The target was the nascent polypeptide-associated complex protein of Picrophilus torridus.

Target sequence: MNPREIRRMMAQMGIKSTEMSDVKQVIFKGKDKDYIIDNASVTMIEAQGQKTFQVLGNLREVKKEVEQYSEDDIKLVMEQAKVTREKAIEALKAANGEPAQAILNLTS

Starting minibinder sequence: SSESDEEIIEELLELIKKSSELFKKNDGKEFVAVIPKKFANMSEKVIERLVELAKENGVVNAAMFIFIFILKDRDDLLMKVLKKFKQ

The predicted pose of the binder on its target:
Amino acid sequence: MNPREIRRMMAQMGIKSTEMSDVKQVIFKGKDKDYIIDNASVTMIEAQGQKTFQVLGNLREVKKEVEQYSEDDIKLVMEQAKVTREKAIEALKAANGEPAQAILNLTS
Amino acid sequence: SSESDEEIIEELLELIKKSSELFKKNDGKEFVAVIPKKFANMSEKVIERLVELAKENGVVNAAMFIFIFILKDRDDLLMKVLKKFKQ
């Protein structure tokens, strides 16, 4: 098969096909979860006034992490132990959600 | 894998029909289709049956977009399909 023959026929039919070979991942960002296609093969096809993006791959869902601790507890640990928000959350996790214990662990 | 030819045909035909409905809206939006990998290696017999069904169901335009993509590495077969749609 001569690759120029298929491209010529597609052009005669008004079909434009562009492979987006540098796109390796497609992410649909949702409110509560993300839909991710790894190792994606993406082709843009334009014909008859329509433009489509065709994505080959298997979709997986990734649930967004939800904070388990109240803002008041996080603030208390931050203020009392003089740590960043991220460190306060880590300490609360290690202390099973108990801010007094988290503060104690951080201040020795 | 264990999916029958009839199951594959039915599933892809429904995808084609849904795509056709989106094209008919013609509201200027760009269309994104995610095509499962199981459709990448369909036999020529299955593809020929889908071409016939797309014609019978009046969804050739939507089918054309999907087949251009899934047959992009199978030039001989894609040429046959495009010729049938050009008719």
């Amino acid at each position: 098969m001569n690759p120029r023959e298929i491209r010529r026929m597609m052009a005669q039919m008004g079909i434009k096909s562009t492979e987006m070979s540098d796109v390796k991942q497609v992410i649909f960002k949702g409110k509560d979860k993300d839909y991710i296609i790894d190792n994606a093969s993406v082709t843009m096809i334009e014909a008859q006034g329509q433009k489509t993006f065709q994505v080959l791959g298997n979709l997986r869902e990734v649930k967004k992490e939800v904070e388990q601790y109240s803002e008041d507890d996080i603030k208390l640990v931050m203020e009392q132990a003089k740590v960043t928000r991220e460190k306060a959350i880590e300490a609360l996790k290690a202390a099973n959600g108990e801010p007094a214990q988290a503060i104690l662990n951080l201040t020795s | 894998s264990s999916e029958s030819d009839e199951e594959i045909i039915e599933e892809l035909l429904e995808l084609i029909k849904k795509s056709s409905e989106l094209f008919k809206k013609n509201d200027g939006k760009e269309f994104v289709a995610v095509i499962p990998k199981k459709f990448a290696n369909m036999s020529e017999k299955v593809i020929e049956r889908l071409v016939e069904l797309a014609k019978e169901n009046g969804v050739v335009n939507a089918a054309m977009f999907i087949f251009i993509f899934i047959l992009k590495d199978r030039d001989d077969l894609l040429m046959k399909v495009l010729k049938k749609f050009k008719q």

All structures and outcomes below were predicted computationally, and none was verified by experiment.

## Mutant 1: F65H

F65H was expected to help greatly, and this mutant became the parent. In the binder's third helix, Phe65 had rested against target Ile45, Ala47, Gln50 and Thr52. Histidine kept these neighbours, reached Glu46 and formed hydrogen bonds to Thr52 and the Ala47 backbone. The gain probably came from a ring that both filled the site and paired with its polar groups.

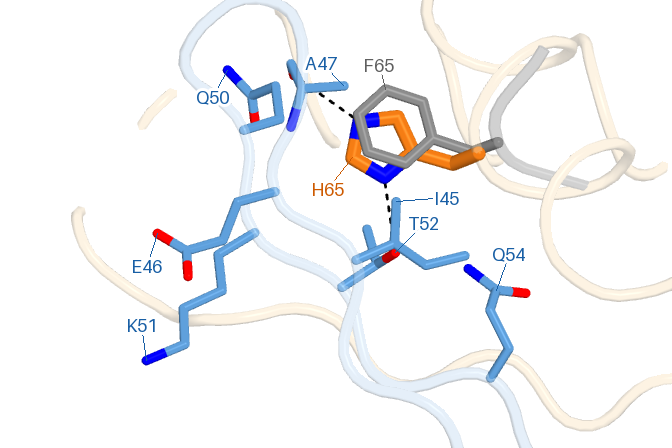
F65H, with the old side chain in gray, the new one in orange, and target residues including Ile45, Ala47, Gln50 and Thr52 in blue. Each close-up shows one of several predicted models, with close polar atoms joined by dashes; the discussion ignores those that don't recur across predictions.

## Mutant 2: E30I

E30I was expected to make little difference and was not kept. Glu30, in a binder loop, had touched target Lys51 and Phe53 and formed a salt bridge with the lysine. Isoleucine touched both without the charge pairing. Either the salt bridge contributed little, or small adjustments elsewhere offset its loss.

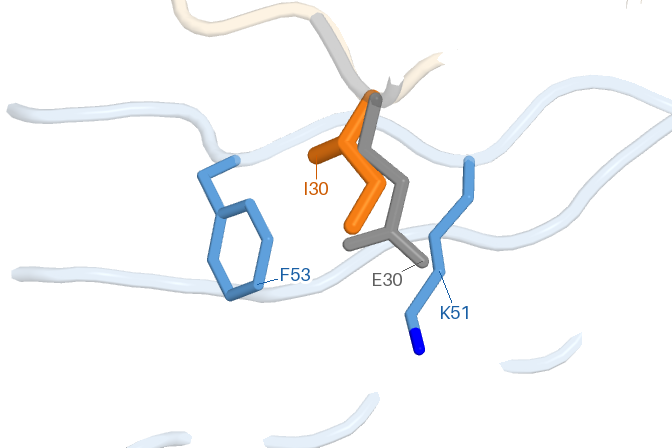
E30I beside target Lys51 and Phe53.

## Mutant 3: F23N

The F23N mutation, in the binder's first helix, was expected to hurt. Phe23 had covered target Gln50 and Thr52, whereas asparagine hydrogen-bonded to Gln50 and no longer reached Thr52. The new bond apparently did not make up for the surface that the ring had buried.

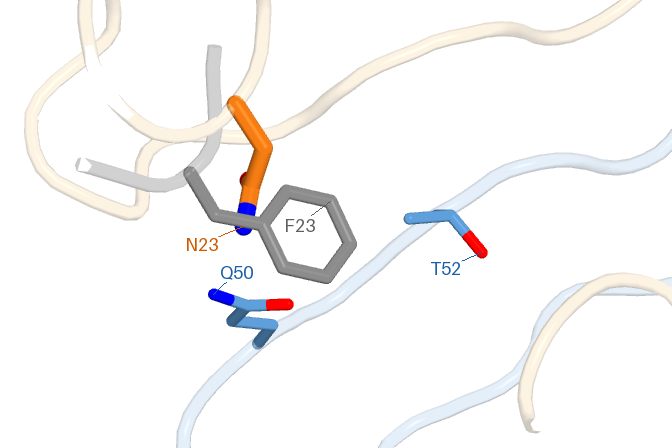
F23N beside target Gln50 and Thr52.

## Mutant 4: M64Y

M64Y was expected to hurt, so the parent was retained. From the binder's third helix, both side chains met target Met13, Ile15 and Gln48, and these contacts did not explain the result. Binder Met79 lost touch with target Met1 and Glu5, possibly because the rigid ring shifted the target's N-terminal region.

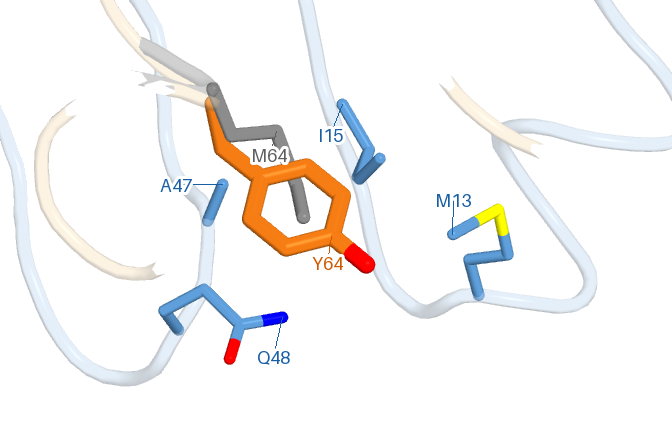
M64Y among target Met13, Ile15, Ala47 and Gln48.

## Mutant 5: H65L

H65L was expected to hurt severely. The binder could no longer be placed reliably on the target, leaving no new contacts to interpret. Leucine lacks both a flat ring and the polar atoms through which His65 had bonded to target Ala47 and Thr52, a plausible reason for the decline.

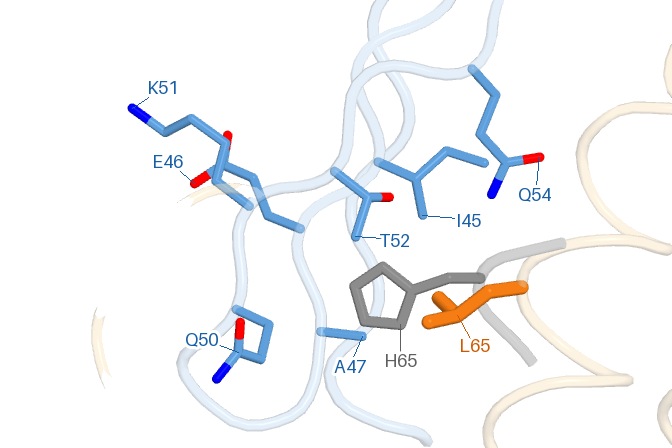
H65L with target residues including Ile45, Ala47, Gln50 and Thr52.

## Mutant 6: K37I

K37I was expected neither to help nor to hurt, and lysine stayed. In the loop after the binder's strand, Lys37 had lain against target Leu56 and hydrogen-bonded to Asn58. Isoleucine gave up that bond but touched Leu56, Gly57 and Asn58, suggesting that a positive charge was dispensable here.

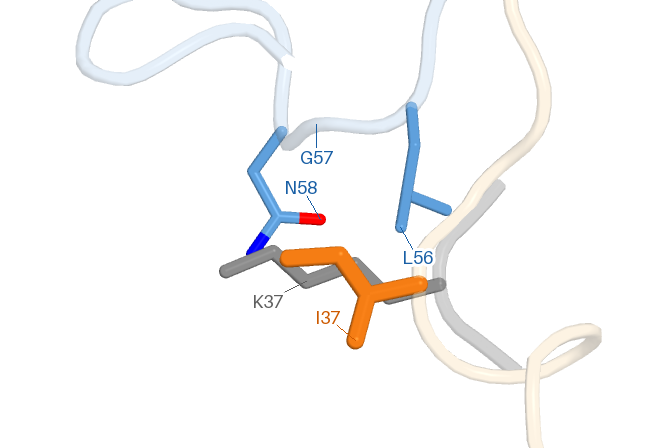
K37I beside target Leu56, Gly57 and Asn58.

## Mutant 7: L82F

In the binder's fourth helix, L82F was expected to hurt. Leu82 had contacted Met9 and Met13 of the target's helix, and phenylalanine extended this to Ile6, Met10 and Ile15. However, binder Asp76 and Met79 parted from target Met1, as did binder Lys83 from target Met9. The larger ring may have gained its contacts at its neighbours' expense.

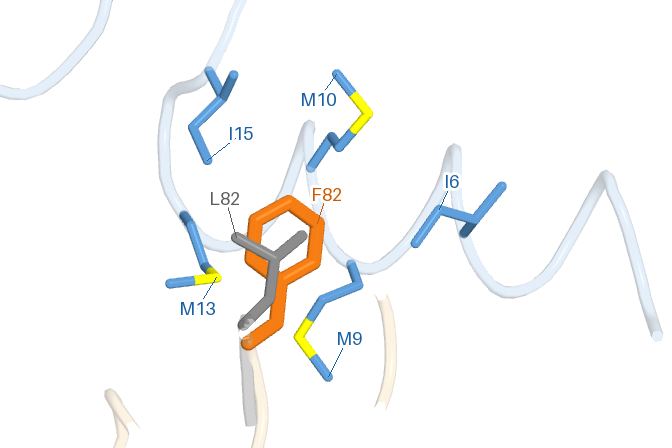
L82F among target Ile6, Met9, Met10, Met13 and Ile15.

## Mutant 8: I68W

I68W was expected to hurt greatly. Ile68, in the binder's third helix, had nestled against target Ile15 and Ile45, but with tryptophan no dependable arrangement of the complex emerged. The bulky indole was probably too large for a space that suited isoleucine.

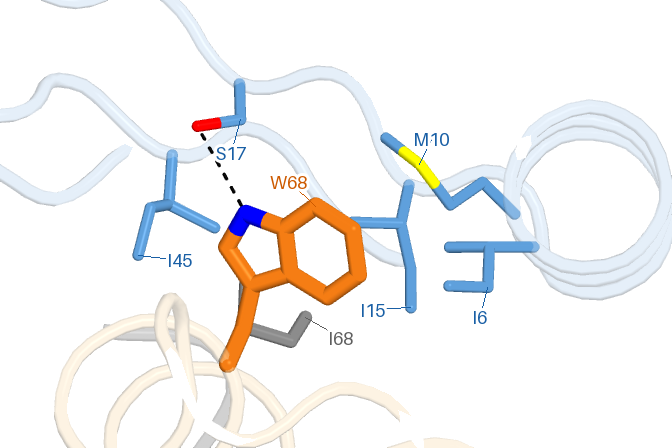
I68W with target Ile6, Met10, Ile15, Ser17 and Ile45.

## Mutant 9: D75V

D75V was expected to hurt and was dropped. Asp75, in the binder's fourth helix, had touched target Met1, and valine added target Ile6. Meanwhile, binder Lys72 lost a salt bridge to target Glu19, and binder Met64 separated from target Met13 and Ile15. These losses may have outweighed the added nonpolar contact.

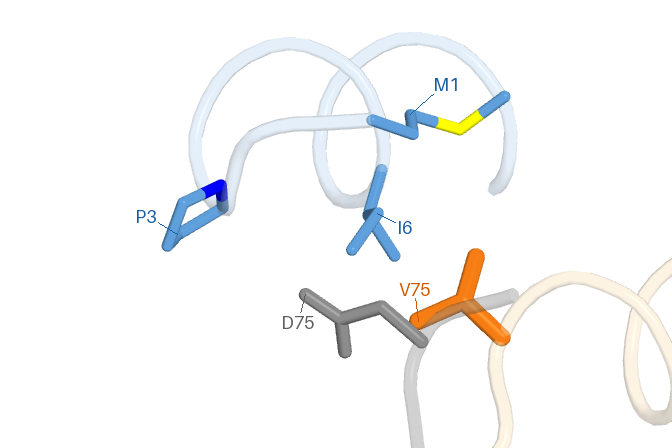
D75V near target Met1, Pro3 and Ile6.

## Mutant 10: D75M

At the same position, D75M was also expected to hurt. Methionine exchanged the aspartate's contact with target Met1 for one with Ile6, and binder Met64 again drew away from target Met13 and Ile15. Both a branched and a flexible hydrophobic replacement thus seemed to unsettle the surrounding fit.

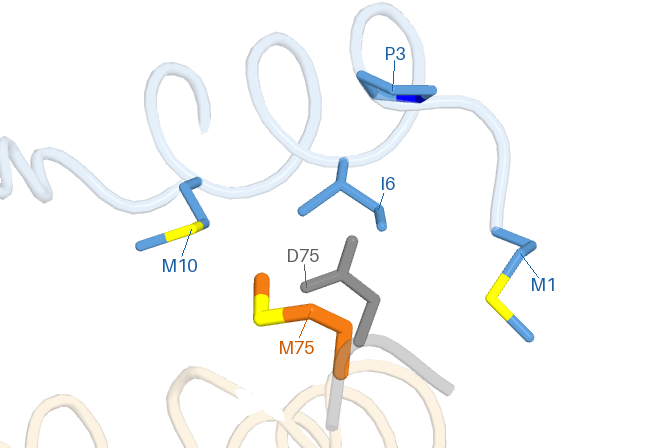
D75M near target Met1, Pro3, Ile6 and Met10.

## Mutant 11: A33L

A33L, in the binder's strand, was expected to hurt. Ala33 had formed backbone hydrogen bonds with target Phe53 and Val55. Leucine preserved them and added contact with Thr52 and Gln54, but binder Phe31 lost target Thr52, and binder Val34 lost target Phe28 and Ile37. The extra bulk probably disturbed the seating of the strand.

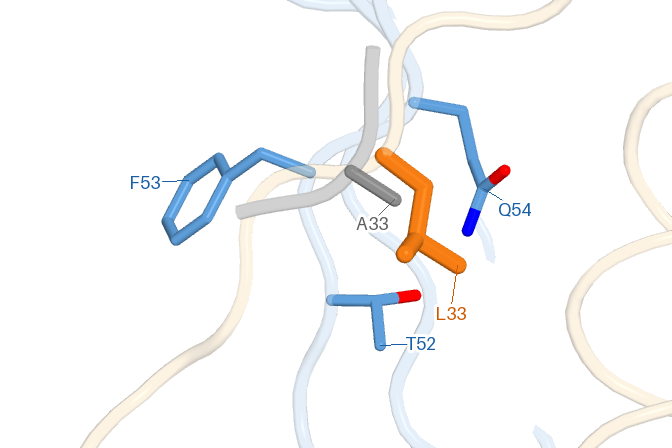
A33L against target Thr52, Phe53 and Gln54.

## Mutant 12: F31V

F31V was expected to help, and it joined F65H in the parent. Like the phenylalanine, valine in the binder's strand touched target Thr52 and bonded to the Phe53 backbone, although the backbone bond to Lys51 was absent. Binder Asn61 gained a hydrogen bond to the backbone of target Gln48. The contacts gave no clear explanation, but the preference of β-branched residues for strands may have contributed.

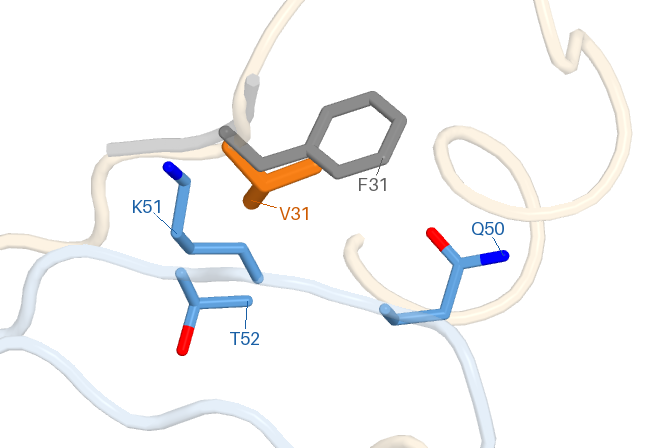
F31V beside target Gln50, Lys51 and Thr52.

## Mutant 13: H65P

Relative to the new parent, H65P was expected to hurt. Of the histidine's target contacts, proline retained only Ile45, and the hydrogen bonds to Ala47 and Thr52 disappeared. Proline may also have strained the binder's helix, but the results with phenylalanine and leucine pointed to the missing polar bonds as a shared cause.

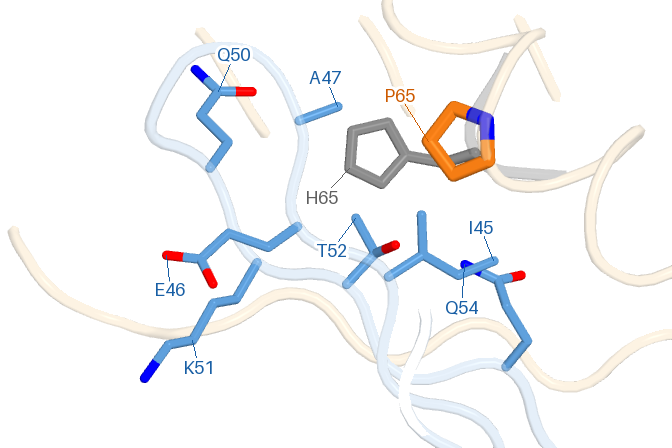
H65P with target residues including Ile45, Ala47, Gln50 and Thr52.

## Mutant 14: A33Y

A33Y was expected to hurt, and alanine remained. Tyrosine maintained the backbone pairing with target Phe53 and Val55 and reached Thr52 and Gln54. Binder Val31 lost target Thr52, and binder Asn61 lost its bond to target Gln48. As with leucine, a large side chain here appeared to displace its neighbours.

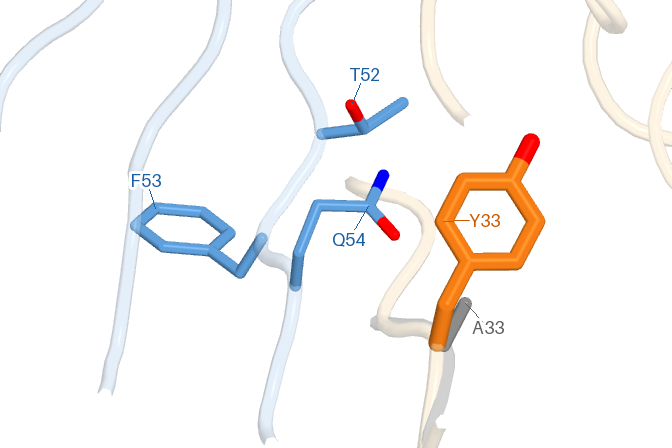
A33Y against target Thr52, Phe53 and Gln54.

## Mutant 15: L78Y

The L78Y mutation was expected to hurt badly. Leu78, in the binder's fourth helix, had leaned on target Ile6, whereas the mutant's placement was too uncertain to assign contacts. A longer aromatic side chain with a polar tip may have fitted poorly between the binder and target helices.

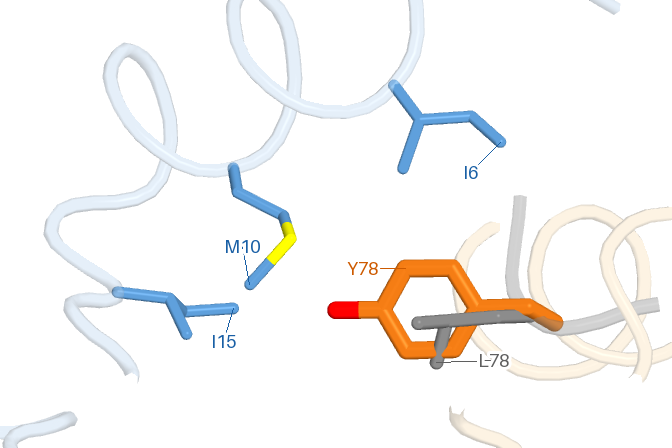
L78Y with target Ile6, Met10 and Ile15.

## Mutant 16: K37E

The charge reversal K37E was expected to hurt. Glutamate touched target Leu56 just as lysine had, so the loop's own contacts offered no explanation, although binder Asn61 lost its bond to target Gln48. Since isoleucine had been tolerated in the earlier parent, adding a negative charge may have mattered more than removing a positive one.

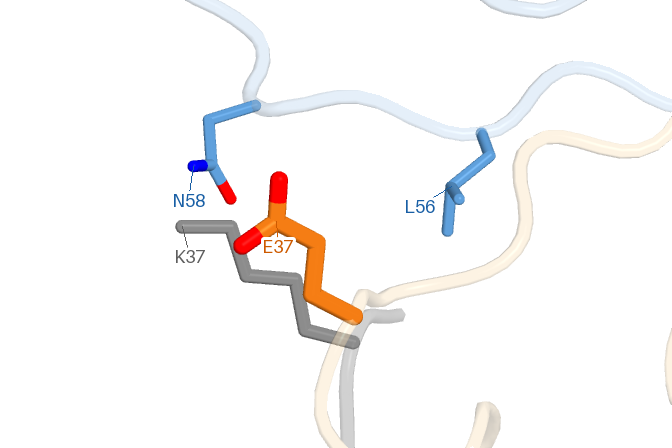
K37E beside target Leu56 and Asn58.

## Mutant 17: F69E

F69E was expected to help and was carried forward. Phe69, in the binder's third helix, had lain across target Thr43, Gln54 and Leu56. Glutamate stayed against Gln54 and Leu56 while hydrogen-bonding to Ser41 and Thr43. The binder's strand also gained backbone bonds from Val31 to target Lys51 and from Ile35 to target Gly57. A carboxylate probably matched this hydroxyl-bearing patch better than a nonpolar ring did.

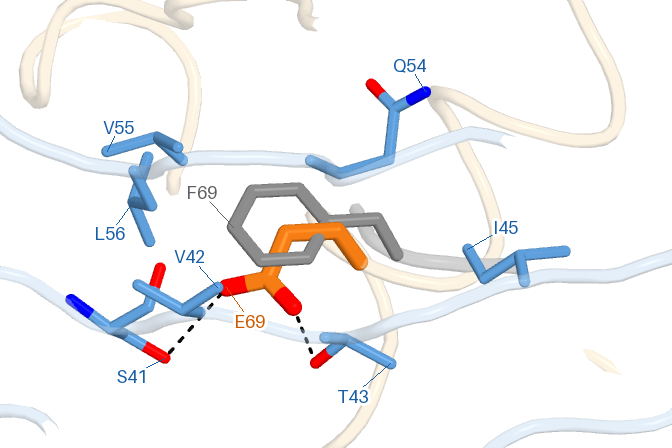
F69E with target residues including Ser41, Thr43, Gln54 and Leu56.

## Final design

The best design was F31V+F65H+F69E. Together, these mutations were expected to help greatly relative to the starting design, although the interface was predicted with only moderate confidence.

Final sequence: SSESDEEIIEELLELIKKSSELFKKNDGKEVVAVIPKKFANMSEKVIERLVELAKENGVVNAAMHIFIEILKDRDDLLMKVLKKFKQ

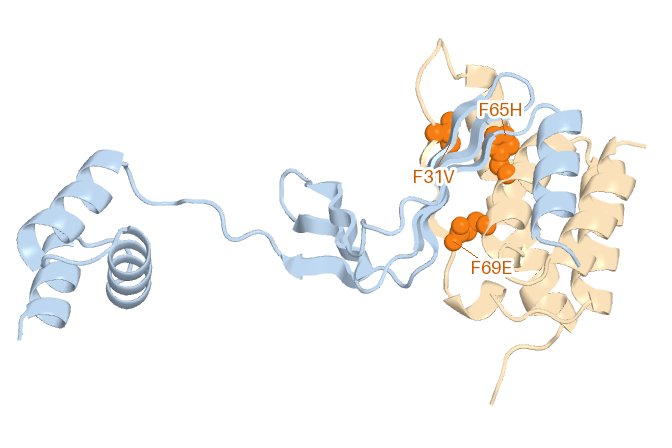
The final complex, with the target in pale blue, the binder in pale orange and the side chains changed by F31V+F65H+F69E as orange spheres.

The predictions favored a binder strand, residues 31 to 35, paired through its backbone with target Lys51 to Gly57. Compact side chains suited it, with valine preferred to phenylalanine at 31 and alanine to leucine or tyrosine at 33. In the binder's third helix, they favored polar residues with specific partners: His65 for target Ala47 and Thr52, and Glu69 for target Ser41 and Thr43.

The preferred nonpolar contacts came from binder Phe23, over target Gln50 and Thr52, and from the medium-sized Met64, Ile68, Leu78 and Leu82, which faced target Ile6, Met13, Ile15 and Ile45. Binder positions 30 and 37 tolerated isoleucine without benefit. The predictions argued against aromatic residues at 64, 68, 78 and 82, asparagine at 23, hydrophobic replacements for Asp75 and glutamate at 37. Extra contact at one position often came with losses at others, so matching the target in size and polarity appeared to matter more than adding bulk.